Target, a GFA family protein: MSIEVEGDPLGVGLCHCFACQRRTGSVFAALASFAAPYKVTGTATEYGRTGDQGAKFRFRFCPVCGTNLFHTEEGYEQSSVGVAVGAFADPSFPPPQDSVYECRRHRWVRLPPGVRTYERDPT

Starting binder, a nanobody (VHH): QLQLVESGGGLVQAGGSMRLSCAASGFTDNYEMGWHRQAPGKQRELVAKIAGDNTYYDDSVKGRFTISRDNTKNTVYLQMNSLKVEDTAVYYCAAGLIGVLGGNSYWGQGTQVTVSS

Folding the sequences together gives this model.
């Protein structure tokens, strides 16, 4: 399973919430938003989750390698897609601009300078 | 906390034009800003959105509506041309952080657009 995106990410963000930590098997999720069009090839295992603000997300995992690869939000599939930064395997990938659920961030994790921080969702 | 206030709605004849404004209480550079609408008895639907220089339009409004942003005024606009009766709805401005799982975290109160035949 693969996804092809075009251009630079619209933005990059971090989420430290426990659901993201569990879903990724790591201490946070790093996600990049890309504009449509995007192309998905192959089959995926799907997992649906409703976020704290009511948005409904569908996450796609590669059934062969287990990668949590991308997600869509219901009602917005035609406009954009979120891709796990780690799936690019590129240490030069652009850094995050925002970090949410700082109240759940592991204390040994340090953010780059200039990242906007939010204790929970940006509300 | 970001606050959004829509303005510019009202009554317009079919074929006419109208411009909606959404004033934000702070910087929106890292936000995806959008317009949604809800007609009576229908679910709220995405009309247009803008993130940086990237824009998206629902097929029903392509070629007729234009979303734009003035970052110096923290304001997003929706220019609506060639209006149809089917465009009648309450129009909502919404904002969400780009690249973060949260969807649209901020919504305005809405502005009524009524298109008469």
């Amino acid at each position: 399973m693969s996804i092809e995106v075009e251009g630079d990410p619209l933005g990059v963000g971090l989420c430290h919430c426990f659901a993201c930590q569990r879903r990724t098997g790591s201490v946070f999720a790093a996600l990049a938003s890309f504009a449509a069009p995007y192309k998905v090839t192959g089959t995926a295992t799907e997992y649906g989750r409703t976020g704290d603000q009511g948005a409904k997300f569908r996450f796609r995992f590669c059934p062969v390698c287990g990668t949590n690869l991308f997600h869509t939000e219901e009602g917005y599939e035609q406009s954009s897609v979120g891709v796990a930064v780690g799936a690019f395997a590129d240490p030069s990938f652009p850094p995050p601009q925002d970090s949410v659920y700082e109240c759940r961030r592991h204390r040994w994790v340090r953010l780059p300078p200039g990242v906007r921080t939010y204790e929970r969702d940006p509300t | 906390q970001l606050q959004l206030v829509e303005s510019g709605g009202g009554l317009v004849q079919a074929g006419g034009s109208m411009r909606l404004s959404c004033a934000a209480s702070g910087f929106t550079d890292n936000y995806e800003m959008g317009w949604h609408r809800q007609a009576p008895g229908k679910q709220r639907e995405l009309v247009a959105k803008i993130a940086g220089d990237n824009t998206y339009y629902d097929d029903s409004v392509k070629g007729r509506f234009t979303i734009s942003r003035d970052n110096t005024k923290n304001t997003v606009y929706l220019q609506m041309n060639s209006l149809k009766v089917e465009d009648t709805a309450v129009y909502y401005c919404a904002a969400g952080l780009i690249g973060v799982l949260g969807g649209n975290s901020y919504w305005g109160q809405g502005t009524q657009v009524t298109v008469s035949s």

The site spanned target strands bearing L10 to C15, L31, F57, H71, D98 and V100, and loops bearing Y76 to S79 and D121 to T123. The nanobody engaged it mainly through CDR3, with further contacts from CDR1, CDR2 and the framework. Numbering runs sequentially along each chain, not by an antibody scheme, and every substitution is in the binder.

All structures and effects here were predicted computationally and assessed at the interface, not measured. Each variant was built on and compared with the reference, the best design up to that point.

The first variant combined L101W, S105V and Y106T in CDR3. L101 had nestled against target L31, F57, F59 and H71, S105 had touched target P122, and Y106 had hydrogen-bonded to the backbone of target P122 and T123. Predicted affinity decreased sharply. No reliable pose emerged, so the loss could not be traced to particular contacts.

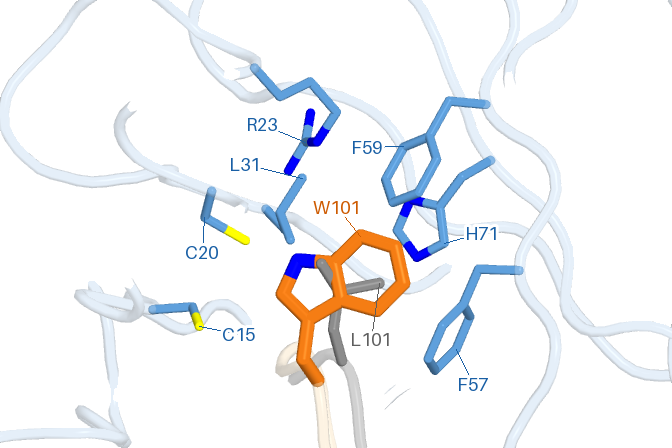
L101W near target L31, F57, F59 and H71, with the old side chain gray, the new one orange and target residues blue. The close-ups each come from a single predicted structure, whose polar contacts are dashed; the text counts only contacts that most of the models share.

L101A alone shortened the leucine in that largely hydrophobic patch. The result was a large decrease in predicted affinity, and the binder could not be placed with confidence. The loop probably depended on this nonpolar packing when nothing else made up for it.

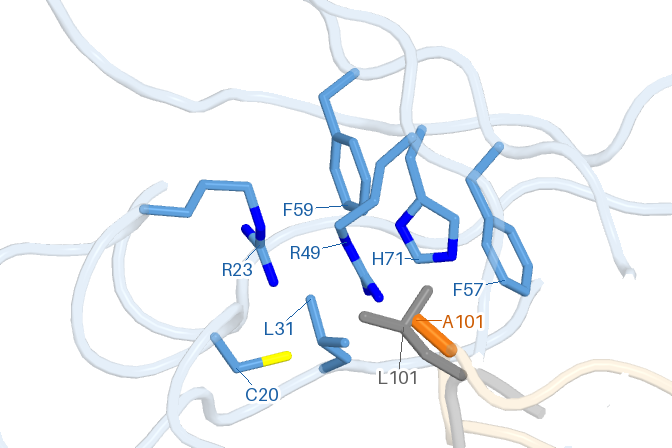
L101A beside target L31, F57, F59 and H71.

Next, L101A was joined by Y56F in CDR2 and L97A in CDR3. Y56 had rested on target Q78 and S79, and L97 on target D98, Y118 and P122. Predicted affinity again fell steeply, without a dependable pose. Since L101A had done the same alone, this said little about its companions.

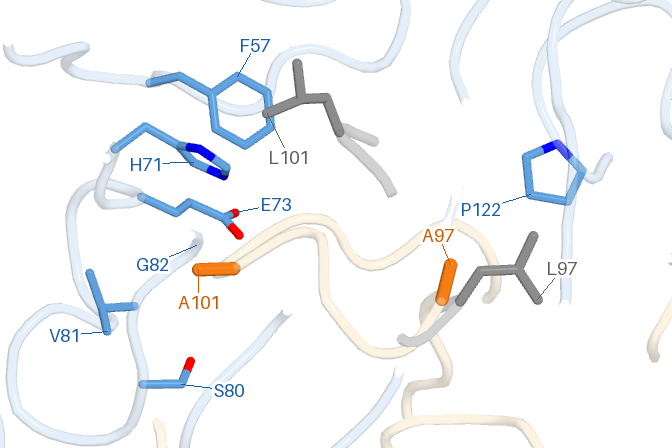
L101A and L97A laid onto the earlier design's pose, with target F57, H71 and P122.

K49L and G103P changed a CDR2 lysine that hydrogen-bonded to target S79 and S80, and a CDR3 glycine that grazed target A55, F57 and E73. Predicted affinity decreased greatly, and the pose was uncertain. A leucine side chain cannot donate hydrogen bonds and proline restricts the backbone, so either could have been responsible.

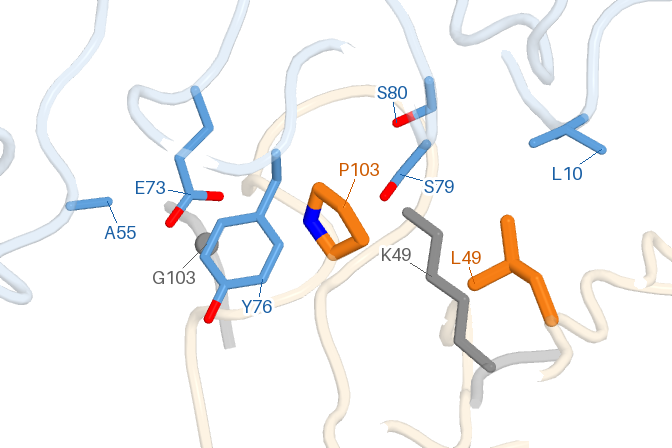
K49L and G103P with target A55, E73, S79 and S80.

Another variant carried A51G, L101Y and Y106W. A51 in CDR2 had just reached target L10, while L101 occupied the hydrophobic patch and Y106 lay along target P122 and T123. A large drop in predicted affinity followed. With no trustworthy pose, a poor fit of the bulkier tyrosine at 101 was only one possibility.

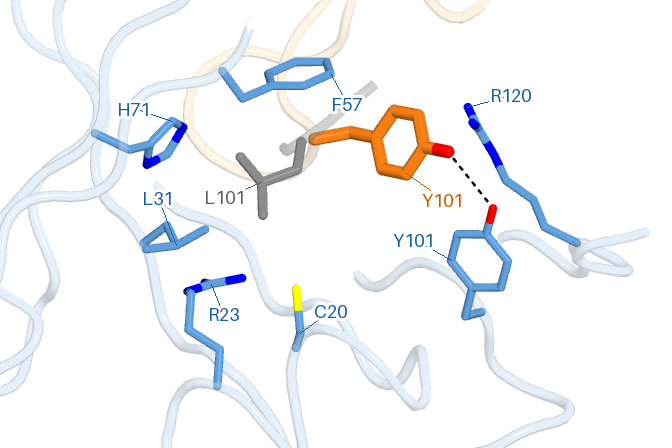
L101Y among target L31, F57 and H71.

Y106W was also paired with Y31R, at a CDR1 tyrosine that brushed target Y118 and P122. Predicted affinity decreased substantially. R31 kept only a faint contact with target Y118, and W106 still lay against target P122 and T123 but without hydrogen bonds. Those missing bonds may have contributed, as may the lost bond from binder K49 to target S80.

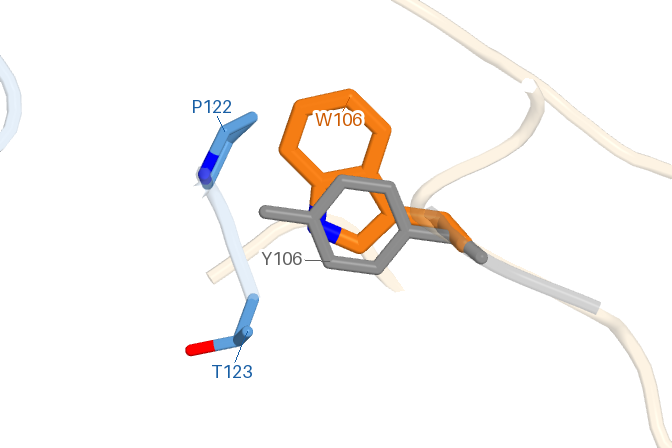
Y106W beside target P122 and T123.

F27W enlarged a CDR1 residue at the edge of target R116. This decreased predicted affinity. The tryptophan found no consistent partner, and hydrogen bonds from binder K49 to target S80 and binder Y106 to target T123 disappeared, suggesting that the larger ring altered how the binder sat.

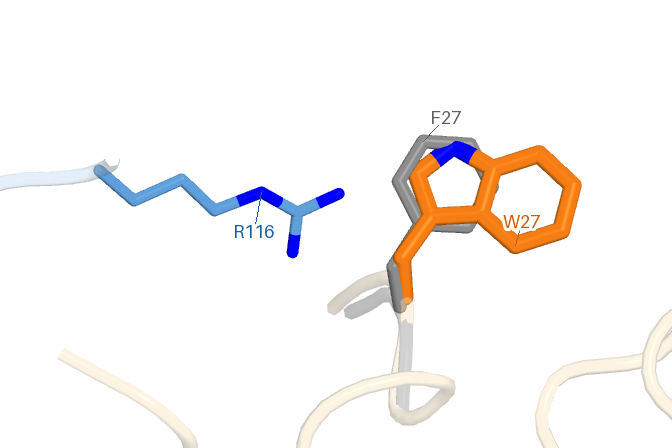
F27W near target R116.

N54T and G99I replaced a CDR2 asparagine touching target L10 and a CDR3 glycine whose backbone paired with that of target G13. Predicted affinity dropped markedly. T54 now touched target A35, and I99 pressed on target G13 and D98 without the backbone bond; binder H36 also lost target Y76. A branched side chain may have hindered the close approach of the two main chains.

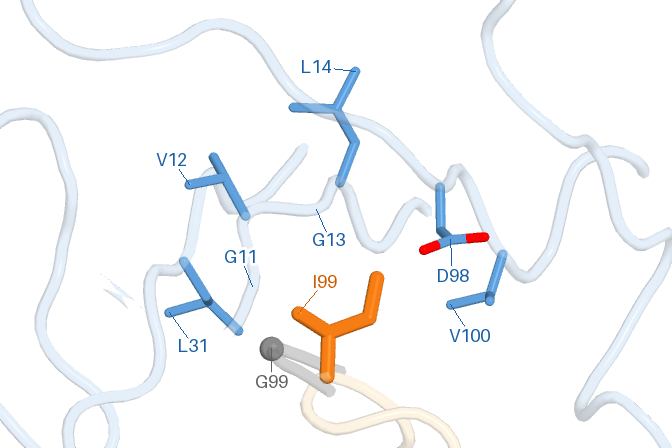
G99I with target G11 to L14 and D98.

Y31R returned alongside N54I, changing the residues near target Y118 and P122 and against target L10, respectively. The decrease in predicted affinity was large. There was no credible pose to explain it, although both variants containing R31 had fared poorly.

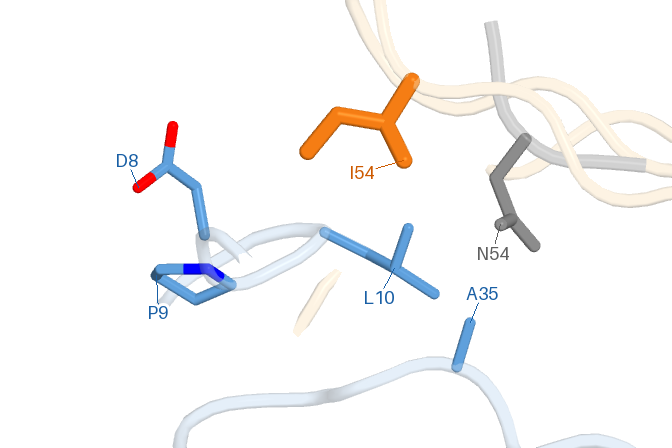
N54I near target L10 and A35.

N54Y changed only the asparagine next to target L10. Predicted affinity increased, and this variant became the reference. The tyrosine kept the contact with target L10, reached target A35 and hydrogen-bonded to the backbone of target S79. A long ring with a polar tip apparently suited a spot where nonpolar side chains lay near an available backbone group.

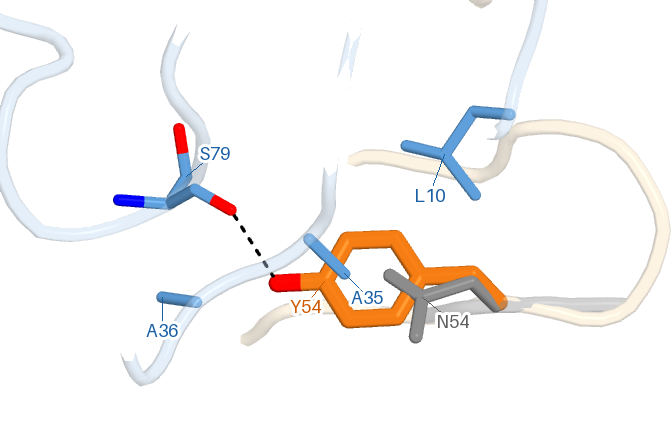
N54Y with target L10, A35, A36 and S79.

On that background came G99K, G102F and Y106F. G99 had paired with target G13, G102 had skimmed target Q53, A55 and F57, and Y106 had bonded to target P122 and T123. Predicted affinity fell heavily, and no clear pose was found. Large side chains at two glycine positions may have crowded the loop, though the tyrosine hydroxyl was lost as well.

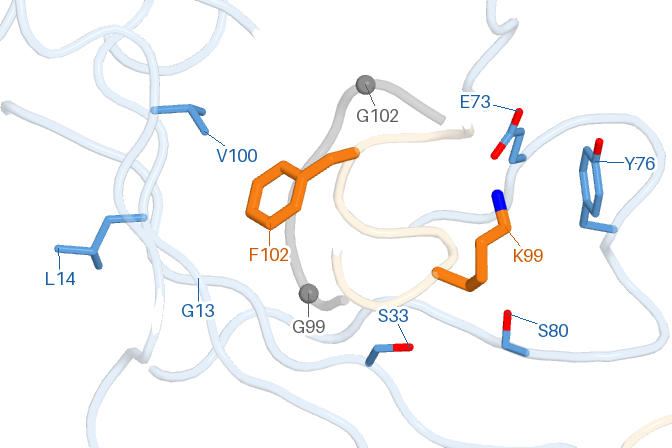
G99K and G102F laid onto the earlier design's pose, with target G13, L14, E73 and Y76.

G52R and Y106H altered a CDR2 glycine with no regular target contact and the tyrosine on target P122 and T123. Together they increased predicted affinity, and both were carried forward. R52 lay against target L10 and hydrogen-bonded to its backbone, while H106 retained the packing and a bond to the backbone of target T123. Binder L2 also gained a main-chain bond to target T123, although binder N30 lost a bond to target R116. The new backbone bonds plausibly helped, but neither substitution was tested alone.

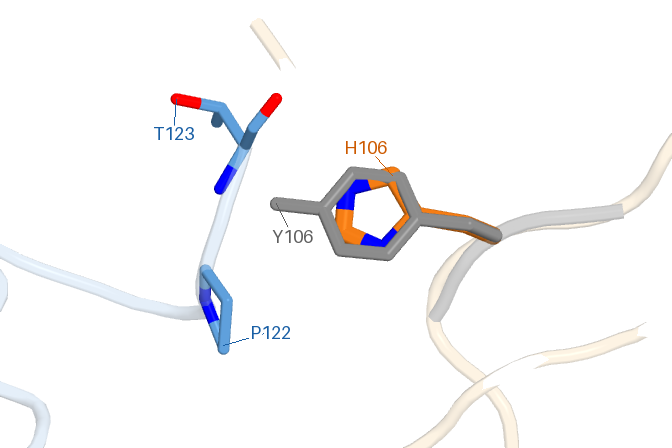
Y106H beside target P122 and T123.

L101G, G102L and N104F came together in CDR3. L101 had sat on target L31, F57, F59 and H71, G102 had lightly touched target Q53, A55 and F57, and N104 had hydrogen-bonded to target Y76. Predicted affinity increased, and all three entered the reference. G101 made only glancing contact with the old patch, but L102 packed against target V100, Y101 and D121, and F104 against target Y76. Given the cost of L101A alone, the new packing probably compensated for the missing leucine, perhaps with glycine letting the loop rearrange. The individual contributions could not be separated.

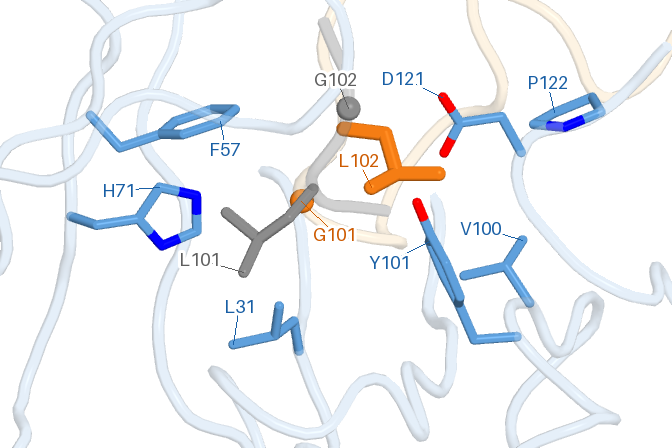
L101G and G102L with target L31, F57, H71, V100, Y101 and D121.

Y56H and G99M replaced the tyrosine on target Q78 and S79 and the glycine paired with target G13. A decrease in predicted affinity resulted. H56 kept its neighbors and added a bond to the backbone of target Q78, while M99 touched target G13, L14 and V100 but lost the main-chain pairing. The extra contacts apparently did not repay that loss and the lost packing of binder R52 against target L10.

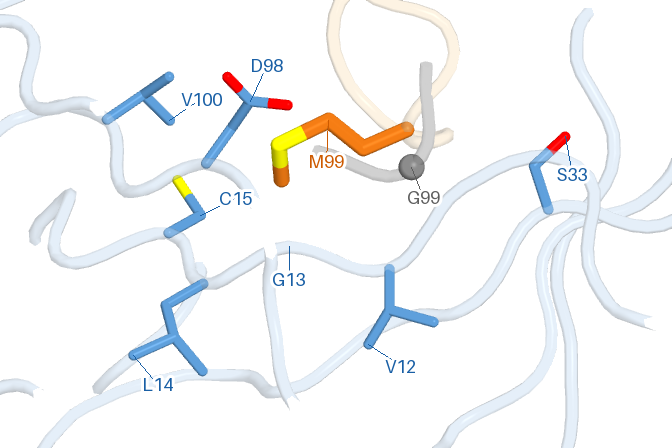
G99M with target G13, L14 and V100.

G103Y and H106M involved a glycine close to target F57 and E73 and the histidine on target P122 and T123, which in this reference bonded to the P122 backbone. Predicted affinity went down. Y103 contacted target A55 and F57 and bonded to target D121, but binder L102 left target V100 and Y101 for V81 and G82. M106 kept only its packing with target P122. Either the displaced leucine or the missing histidine bond could have outweighed the gains.

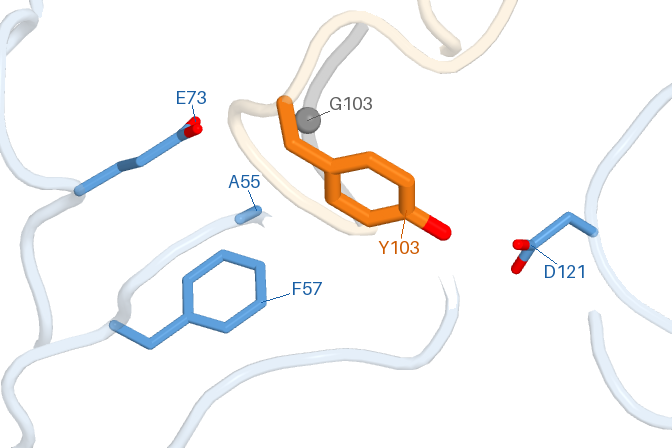
G103Y among target A55, F57, E73 and D121.

L97D put a carboxylate where leucine had met target D98, Y118 and P122. Predicted affinity decreased sharply. The aspartate sat near the like charge of target D98 and lost the other two contacts, and binder G99 no longer paired with target G13. Repulsion and lost nonpolar packing were the likely causes.

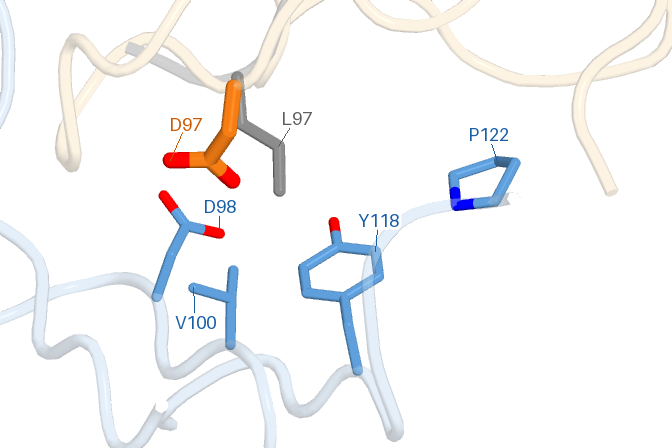
L97D with target D98, Y118 and P122.

Y56F and F104D changed the rings lying against target Q78 and S79 and against target Y76, respectively. There was a large decrease in predicted affinity. F56 kept the same partners, whereas D104 traded packing for a hydrogen bond to target Y76, and binder R52 and V100 lost some contacts. The aspartate seemed the likelier cause, since a charge is costly to remove from water, but it was not isolated.

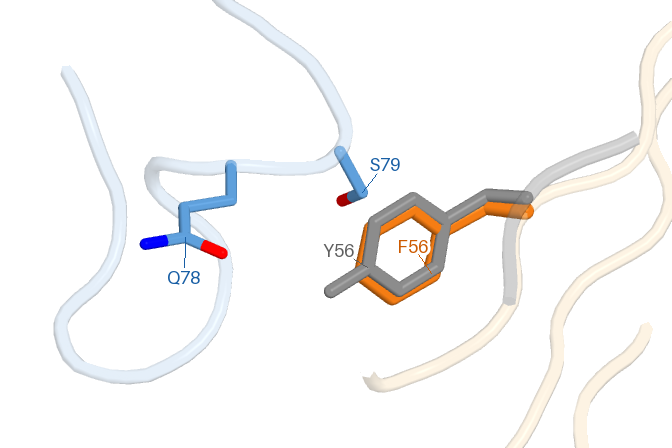
Y56F beside target Q78 and S79.

Y56S, G99T and H106L altered the contacts with target Q78 and S79, target G13, and target P122 and T123, in that order. Predicted affinity fell far below that of the reference. S56 retained only target S79, and L106 only target T123. T99 preserved the backbone pairing and added a bond to target D98, though binder I98 lost target G11. The thinner contacts at 56 and 106 may therefore have mattered as much as the threonine.

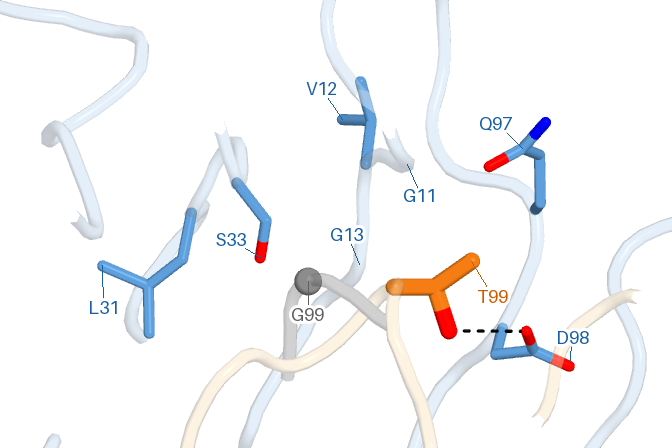
G99T with target G11, V12, G13, Q97 and D98.

The best design overall carried G52R, N54Y, L101G, G102L, N104F and Y106H. Its interface was confidently modelled, and its predicted affinity was greatly increased over the start.

Final sequence: QLQLVESGGGLVQAGGSMRLSCAASGFTDNYEMGWHRQAPGKQRELVAKIARDYTYYDDSVKGRFTISRDNTKNTVYLQMNSLKVEDTAVYYCAAGLIGVGLGFSHWGQGTQVTVSS

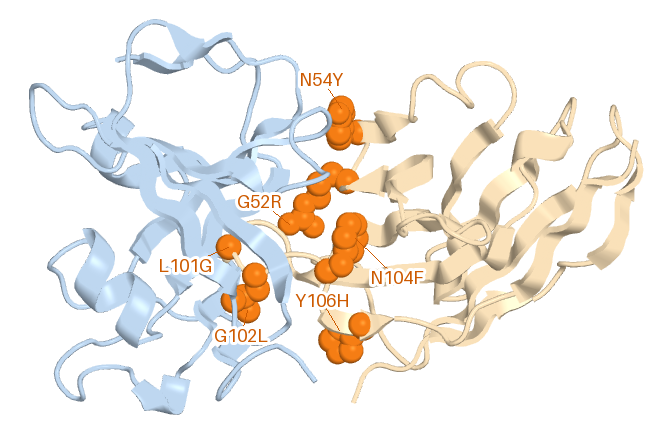
The final complex, with the target pale blue, the binder pale orange and side chains that differ from the start as orange spheres.

Against this target, the predictions favored a CDR3 that paired its backbone with target G13 through G99, flanked by nonpolar L97, I98 and V100. They also favored a leucine further along the loop, either at 101 facing target L31 and F57 or, better, at 102 facing target V100 and Y101, in combination with G101 and with F104 against target Y76. In CDR2 they preferred tyrosine at 54, the only gain isolated by a single substitution, with K49 and Y56 retained around target S79. R52 and H106, favored as a pair, each offered both packing and a hydrogen bond to the target backbone.

The predictions argued against a negative charge at binder 97, tryptophan at 27, and trimming L101 without replacement packing. On weaker evidence, from combined substitutions, they also disfavored replacing the glycines at 99 and 103, leucine at 49, arginine at 31 and aspartate at 104. New contacts tended not to raise predicted affinity when they came at the expense of the existing CDR3 packing or backbone pairing.